Substitutions in an antibody Fv against a bacterial helix-turn-helix domain-containing protein

Target sequence: MAVSPFDNYLDLVEAARILRIHPQSLRRLIKQKKIPAVLFAGKYLIERDKLEMFKANYDPRPGRKPIRRLL

Starting Fv: VH: EVQLVQSGAEVKKPGASVKVSCKASGYTFTDSIMSWVRQAPGQRLEWMGYILPKSGGTKYNEKFTGRVTITRDTSASTAYMELSSLRSEDTAVYYCAREPLIDVWKDEVLPGYWGQGTLVTVSS VL: DIQMTQSPSSLSASVGDRVTITCRASQDISNNLNWYQQKPGKAPKLLLYYADTLQSGVPSRFSGSGSGTDYTLTISSLQPEDFATYFCQQVSLESFTFGGGTKVEIK

Modelled complex:
Amino acid sequence: MAVSPFDNYLDLVEAARILRIHPQSLRRLIKQKKIPAVLFAGKYLIERDKLEMFKANYDPRPGRKPIRRLL
Amino acid sequence: EVQLVQSGAEVKKPGASVKVSCKASGYTFTDSIMSWVRQAPGQRLEWMGYILPKSGGTKYNEKFTGRVTITRDTSASTAYMELSSLRSEDTAVYYCAREPLIDVWKDEVLPGYWGQGTLVTVSS
Amino acid sequence: DIQMTQSPSSLSASVGDRVTITCRASQDISNNLNWYQQKPGKAPKLLLYYADTLQSGVPSRFSGSGSGTDYTLTISSLQPEDFATYFCQQVSLESFTFGGGTKVEIK
């Protein structure tokens, strides 16, 4: 059974769904270099482990990793 | 400088297999996407498949399903394409090619680059 | 599979001429198209990717345009080193498809 070469990647829609934000917001975060991504064949592709790392830092809770200053 | 250096020409009989190597230098092999493309005499270029060297994951052209295996050795920065059950119509020049890619995080454009080609001749 | 139809299959031109080559895709490819130059006995050389983005080191006389299914490569003033065969290529995560090529010959 062939496995897709991008199984460890998420496209913009999938990644935005996991973060619970709009895809347009995620595209902006990518362009602002807040999350690693590559652009190939017209698609933004984010490694799953990089998304999970971003998600962990994006979810502020007491005693966890600090979040970026200012909202 | 980027280089993709392929193994030498091969002459094969029908039914045999051939394995072509492509050694990459001058860039980070695992940050790229590598395709294999062939060109029979007087014919258009034909995509065979690609590999992501980081994961080893592959995608193949359906026309070659069951006959083509693309692999890599990351420690040697080398990609391989093996074509089995060779036929005379498999006579072609086989190319490896680094696909153009934009790393948005690093603000890097990785330009496309092609190996020199490997002639595989299949004759009885 | 996406089919790529390239025209013309060949053309004759003089140094200094403006040359236009077209590719038509069987469906919308959203500018995911590369252009290549190939000389006899040589590997293809990438000229443009994403339909209109010039690869580093490629002369500015080469340009790309188009959208949807119809794409064009233009050489604004043909030079002696531009006599070659030109191919378009559709790219996607699922497959790549090349056009049949356009041979540009000296008149």
């Amino acid at each position: 059974m062939a496995v897709s070469p991008f199984d460890n990647y998420l496209d913009l829609v999938e990644a935005a769904r996991i973060l619970r934000i709009h895809p347009q917001s995620l595209r902006r975060l990518i362009k602002q270099k807040k999350i690693p991504a590559v652009l190939f064949a017209g698609k933004y592709l984010i490694e799953r482990d990089k998304l999970e790392m971003f998600k962990a830092n994006y979810d502020p809770r007491p005693g966890r990793k600090p979040i970026r200053r200012l909202l | 400088e980027v280089q993709l250096v392929q193994s030498g020409a091969e002459v094969k009989k029908p039914g045999a297999s051939v394995k072509v190597s492509c050694k990459a230098s001058g860039y980070t092999f695992t940050d790229s996407i590598m395709s294999w493309v062939r060109q029979a005499p007087g014919q258009r270029l034909e995509w065979m498949g690609y590999i992501l060297p980081k994961s080893g994951g592959t995608k193949y052209n359906e026309k070659f399903t069951g006959r083509v295996t693309i692999t890599r050795d990351t420690s040697a920065s080398t990609a391989y394409m093996e074509l089995s059950s060779l036929r005379s119509e498999d006579t072609a020049v086989y190319y490896c090619a680094r696909e153009p890619l934009i790393d948005v995080w690093k603000d890097e454009v990785l330009p496309g680059y092609w190996g020199q080609g490997t002639l595989v001749t299949v004759s009885s | 599979d996406i089919q790529m139809t390239q025209s013309p299959s060949s053309l004759s031109a003089s140094v200094g001429d403006r040359v236009t080559i077209t590719c038509r895709a069987s469906q919308d490819i959203s500018n995911n198209l590369n252009w290549y130059q190939q000389k006899p006995g040589k590997a293809p050389k990438l000229l443009l990717y994403y339909a209109d983005t010039l690869q580093s080191g490629v002369p500015s006389r080469f340009s790309g345009s188009g959208s949807g299914t119809d794409y064009t490569l233009t050489i604004s003033s043909l030079q002696p080193e531009d006599f070659a065969t030109y191919f378009c290529q559709q790219v996607s995560l699922e497959s790549f498809t090349f056009g049949g090529g356009t041979k540009v010959e000296i008149k």

Binder residues are labelled HC (heavy chain) or LC (light chain) and numbered sequentially along each chain; unlabelled residues belong to the target. All structures and binding outcomes here were predicted by computation, and none has been measured.

The site centred on a target strand, Val38 to Phe40. In the starting model, CDR-H3 lay along it, with backbone hydrogen bonds from HC Ile102 to Leu39 and from HC Val104 to Ala37, while HC Trp105 covered the loop from Lys33 to Pro36. CDR-H2 met Pro5 and Phe6, and the light chain reached Phe40 and the turn after it. Salt bridges joined HC Lys54 to Glu47 and HC Asp107 to Lys33. This Fv was the first baseline, the best design so far, on which new substitutions were made and compared.

The first design changed HC Tyr50 to Trp and LC Phe96 to Trp, and ranked lower. HC Trp50 still rested on Pro5 and Phe6, LC Trp96 stayed on Phe40, and HC Leu52 gained Tyr9. The larger rings found no new partners and may simply have fitted less well.

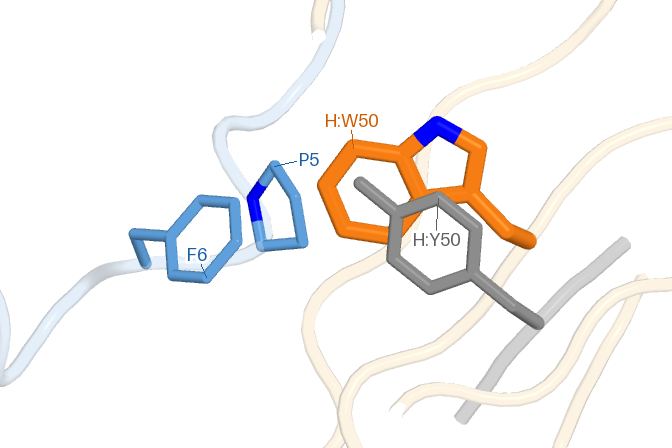
HC Tyr50 to Trp beside Pro5 and Phe6, with the old side chain gray, the new one orange and target residues blue. Only one of the repeated predictions is pictured each time, with dashes for its possible hydrogen bonds; the discussion ignores those that don't recur across predictions.

With HC Tyr50 to Ile and HC Asp103 to Asn, the design ranked higher and became the baseline. HC Ile50 kept Pro5 and Phe6, and HC Asn103 settled against Val38, which the aspartate had only grazed. A compact aliphatic group may suit the two rings, and a neutral amide is easier than a charge to place against valine. Either could have supplied the gain.

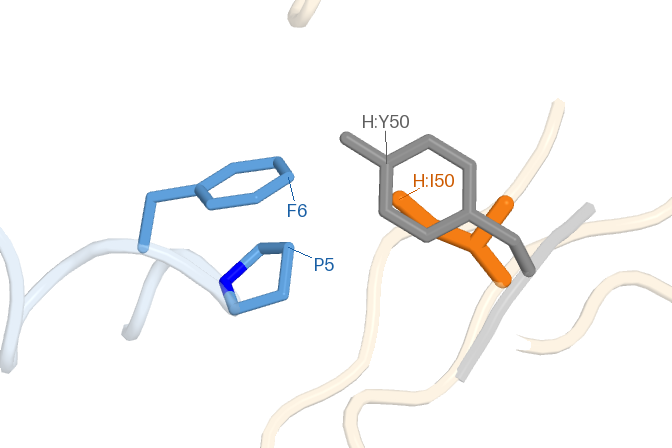
HC Tyr50 to Ile beside Pro5 and Phe6.

Changing HC Leu101 to Gly and LC Val91 to Ile gave a design that ranked far lower. The complex could not be modelled reliably, so its contacts are unknown. HC Leu101 had covered Val38 and Phe40, whereas LC Val91 only brushed Ala41. Glycine removes that cover and loosens the backbone, making it the likelier, though unproven, cause.

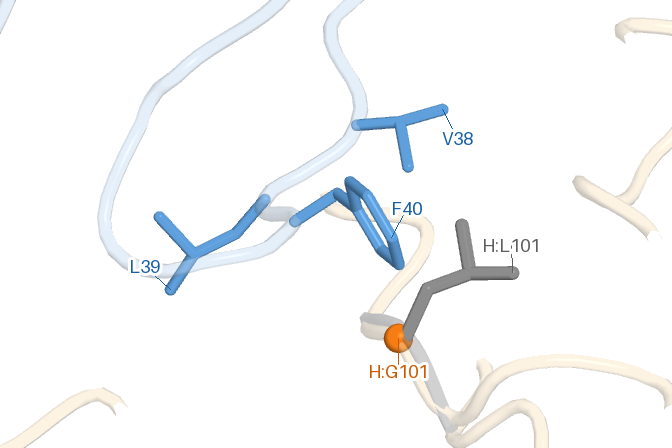
HC Leu101 to Gly, shown with Val38, Leu39 and Phe40.

HC Leu101 to Phe, paired with HC Asp107 to Glu, ranked lower. HC Phe101 retained Val38 and Phe40, and HC Glu107 kept the salt bridge while also lying against Lys33. The contacts do not explain the decline, although a rigid ring may follow the strand less closely than leucine.

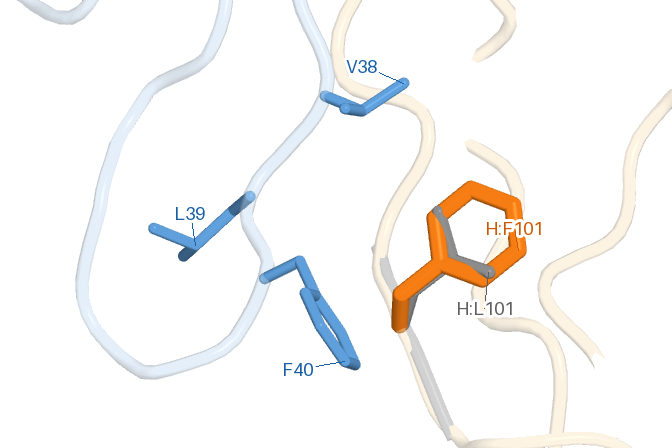
HC Leu101 to Phe beside Val38, Leu39 and Phe40.

The design with HC Pro100 to Thr and LC Ser30 to Asp ranked higher, and both substitutions entered the baseline. HC Thr100 only skimmed Phe40, as the proline had, and LC residue 30 made no lasting target contact in either form. HC Asn103 even eased off Val38. Any benefit was probably indirect, perhaps through loop shape or overall charge.

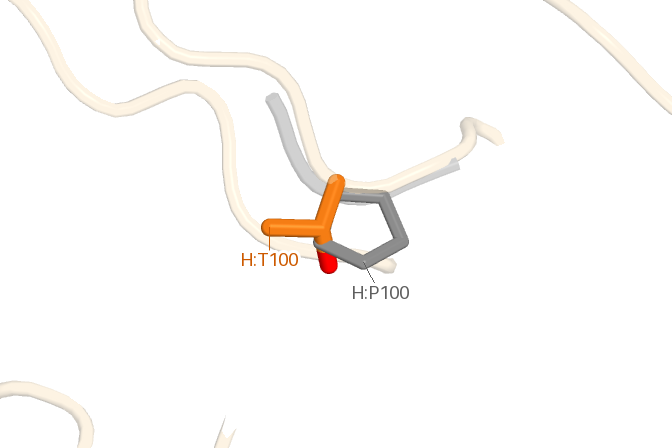
HC Pro100 to Thr, with no target residue near enough to be drawn.

Returning HC Ile50 to Tyr while changing HC Gly57 to Ala ranked lower. The tyrosine met Pro5 and Phe6 as the isoleucine had, and HC Ala57 turned a glancing contact with Pro5 into a firm one. That added contact brought no net benefit, possibly because the loop preferred glycine or the tyrosine fitted less well.

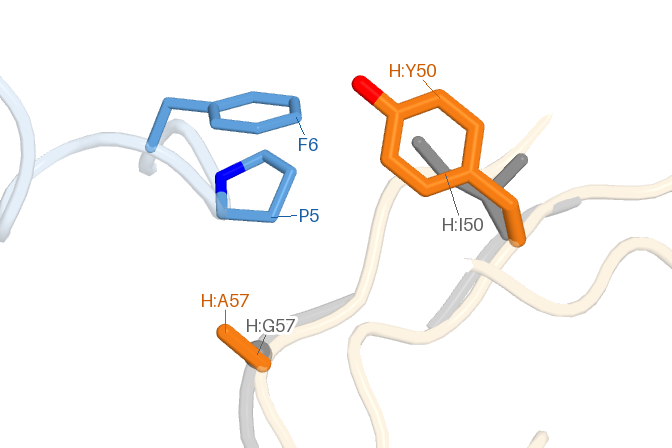
HC Ile50 to Tyr and HC Gly57 to Ala beside Pro5 and Phe6.

HC Ile50 to Tyr was next combined with LC Thr53 to Lys, and the design ranked lower. HC residue 50 kept its partners and LC residue 53 stayed clear of the target, but LC Asn32 lost its hydrogen bond to the Ala41 backbone. The light chain may have shifted a little.

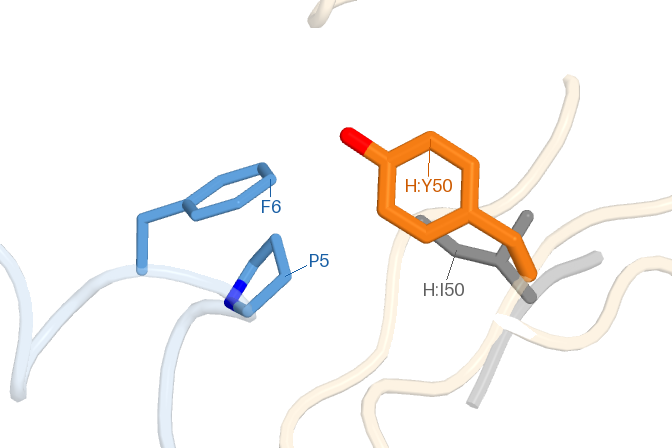
HC Ile50 to Tyr, shown with Pro5 and Phe6.

Pairing HC Ile50 to Tyr with HC Pro53 to Ala also ranked lower. Here the tyrosine reached Phe40 as well as Pro5 and Phe6, while HC residue 53 remained off the target. LC Asn32 lost both its packing and its hydrogen bond with Ala41. HC Lys54 moved away from the like charge of the target's Lys50, evidently too little to compensate.

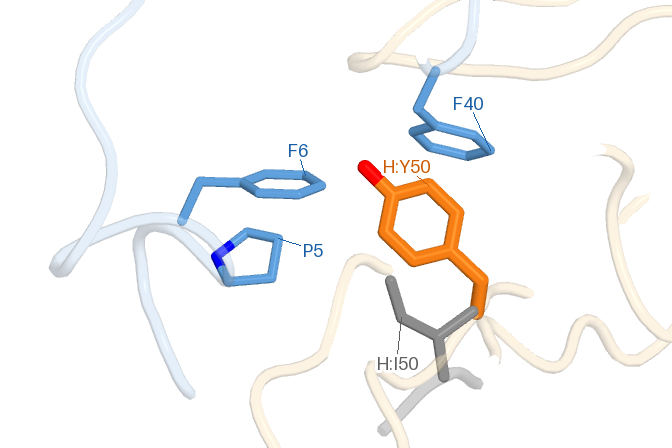
HC Ile50 to Tyr among Pro5, Phe6 and Phe40.

A design carrying HC Lys59 to Met and HC Val104 to Trp ranked far lower. HC Met59 preserved the contact with Pro5. HC Trp104 kept Ile30, Tyr44 and the backbone bond to Ala37, but lost valine's packing against Ala37 and Val38. HC Asn103 regained Val38, while HC Ile50 lost Pro5 and LC Val91 lost a contact with Ala41. The indole was plausibly too large for this recess and displaced the Fv.

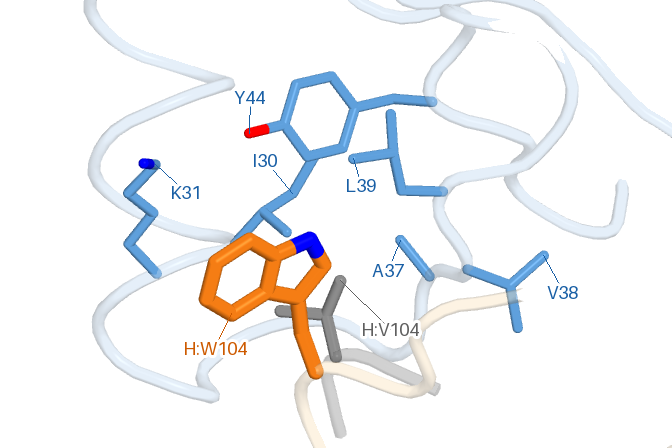
HC Val104 to Trp among Ile30, Ala37, Val38, Leu39 and Tyr44.

When HC Ile50 to Glu was made with HC Asn103 to Tyr, the design ranked far lower. No dependable binding arrangement emerged. Glutamate would bring a charge against nonpolar Pro5 and Phe6, and tyrosine would add bulk where the asparagine had just skirted Ala37 and Val38. Either might have been disruptive.

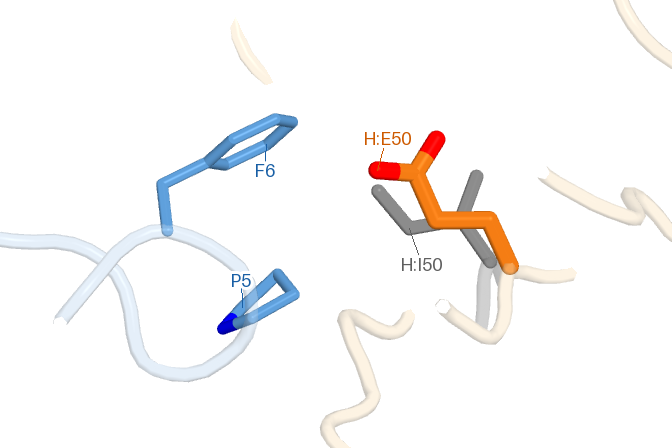
HC Ile50 to Glu, laid onto the earlier design's pose beside Pro5 and Phe6.

HC Leu52 to Tyr with HC Trp105 to Gln ranked far lower. The leucine had touched Pro5, Phe6 and Tyr9; the tyrosine traded Phe6 for Asn8 and added a hydrogen bond to Tyr9. HC Gln105 bonded to the Lys33 backbone and still touched Lys33 and Pro36, but gave up Lys34 and Ile35. The new polar bonds apparently could not replace the lost nonpolar cover.

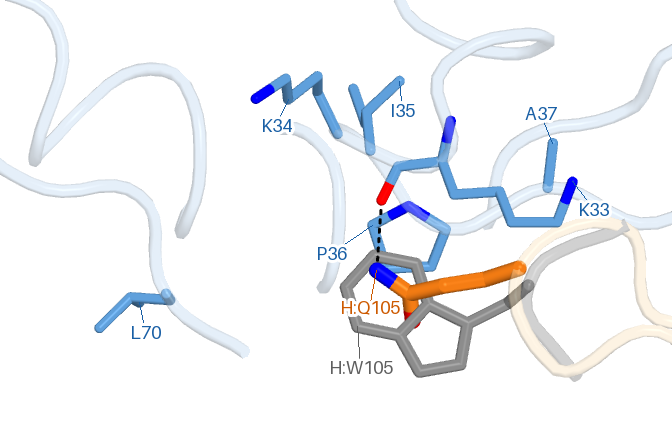
HC Trp105 to Gln beside the loop from Lys33 to Ala37.

Substituting HC Asp107 to Ala and LC Phe96 to Ile left the ranking about level, and the baseline was kept. The salt bridge to Lys33 disappeared and LC Ile96 fell short of Phe40, while LC Leu93 picked up Ala41. Neither lost contact seemed essential, perhaps because exposed salt bridges often contribute little and Phe40 had other partners.

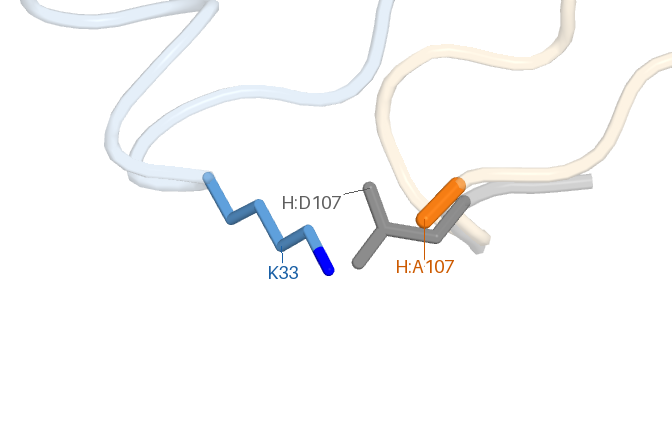
HC Asp107 to Ala beside Lys33.

The combination of HC Lys54 to Arg and HC Val104 to Phe ranked lower. HC Arg54 kept the Glu47 salt bridge and avoided the target's Lys50. HC Phe104 held Ile30, Val38, Tyr44 and the backbone bond, but exchanged packing against Ala37 for Leu39, and HC Asn103 regained Val38. As with tryptophan, the close fit to Ala37 was lost, suggesting a recess better sized for valine.

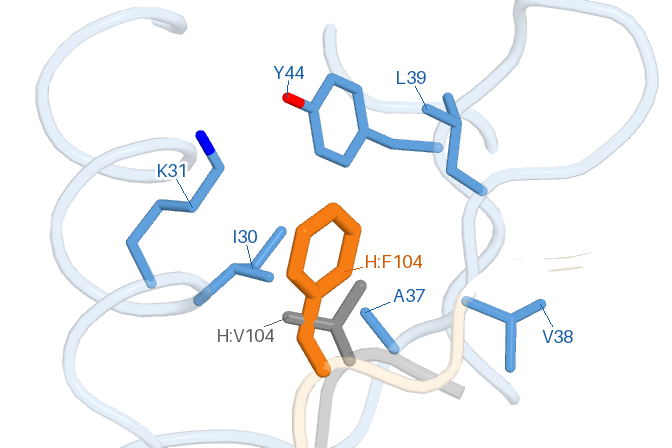
HC Val104 to Phe among Ile30, Ala37, Val38, Leu39 and Tyr44.

Another design joined HC Ile50 to Tyr with LC Asn32 to Gln and ranked lower. The tyrosine again met Pro5 and Phe6. The longer amide lay against Ala41 and Gly42 but hydrogen-bonded only to the Gly42 backbone, whereas asparagine had bonded to both. Every return to tyrosine had now ranked lower, pointing to a preference for isoleucine, although that substitution was never tested alone.

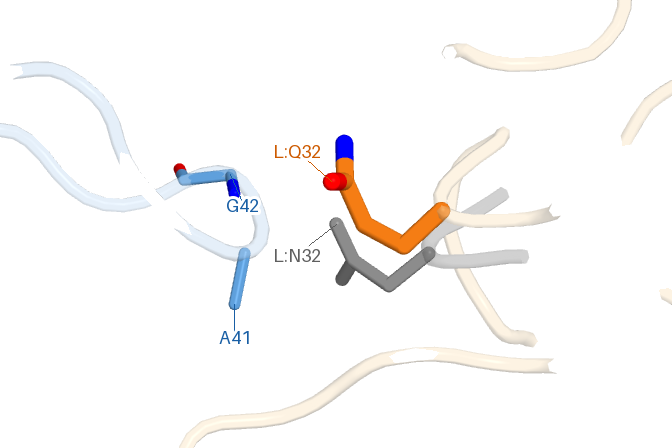
LC Asn32 to Gln beside Ala41 and Gly42.

HC Trp105 to Ile together with LC Leu93 to Ala ranked far lower. HC Ile105 kept Lys33, Ile35 and Pro36 but missed Lys34, and LC Ala93 lost all of leucine's contacts with Phe6, Phe40 and Lys43. HC Ile50 also left Phe6, LC Asn32 lost its bond to Ala41, and HC Lys54 drew away from the target's Lys50. Shrinking nonpolar side chains in separate parts of the site probably loosened the whole interface.

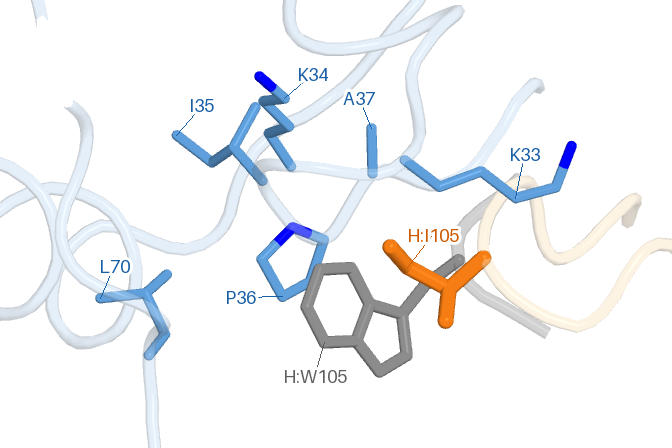
HC Trp105 to Ile beside the loop from Lys33 to Ala37.

The best design overall was the fifth, which ranked higher than the start and had a confidently predicted interface. It carried HC Tyr50 to Ile, HC Pro100 to Thr, HC Asp103 to Asn and LC Ser30 to Asp.

Final Fv: VH: EVQLVQSGAEVKKPGASVKVSCKASGYTFTDSIMSWVRQAPGQRLEWMGIILPKSGGTKYNEKFTGRVTITRDTSASTAYMELSSLRSEDTAVYYCARETLINVWKDEVLPGYWGQGTLVTVSS VL: DIQMTQSPSSLSASVGDRVTITCRASQDIDNNLNWYQQKPGKAPKLLLYYADTLQSGVPSRFSGSGSGTDYTLTISSLQPEDFATYFCQQVSLESFTFGGGTKVEIK

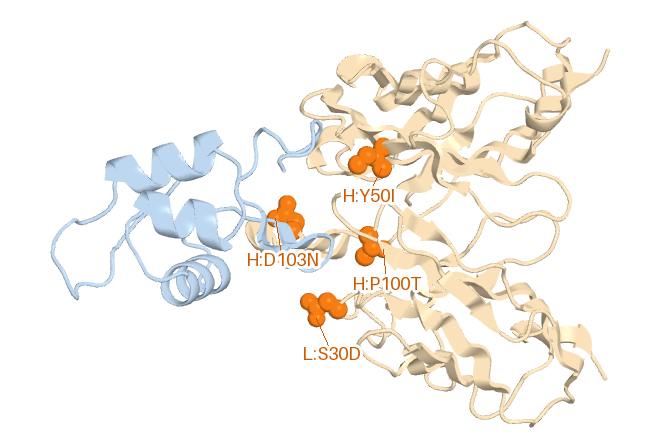
The whole final complex, with the target pale blue, the binder pale orange and side chains that differ from the start as orange spheres.

Substitutions always came in pairs, so preferences at single positions are inferences. The predictions favor a CDR-H3 that pairs with the backbone of Ala37 and Leu39 and supplies well-sized nonpolar side chains: leucine at HC 101 over Val38 and Phe40, valine at HC 104 in the recess by Ile30 and Tyr44, and broad tryptophan at HC 105 across Lys33 to Pro36. Around Pro5 and Phe6 they favor aliphatic HC Ile50 and HC Leu52, with LC Leu93 bridging Phe6 and Phe40 and the short amide of LC Asn32 bonding to the Ala41 and Gly42 backbone. HC Thr100, HC Asn103 and LC Asp30 are worth retaining despite their limited contact, while the Lys33 salt bridge and the LC Phe96 ring appeared dispensable. The predictions weigh against aromatics at HC 50, 101 and 104, a charge facing Pro5 and Phe6, and smaller or polar replacements for the main nonpolar contacts.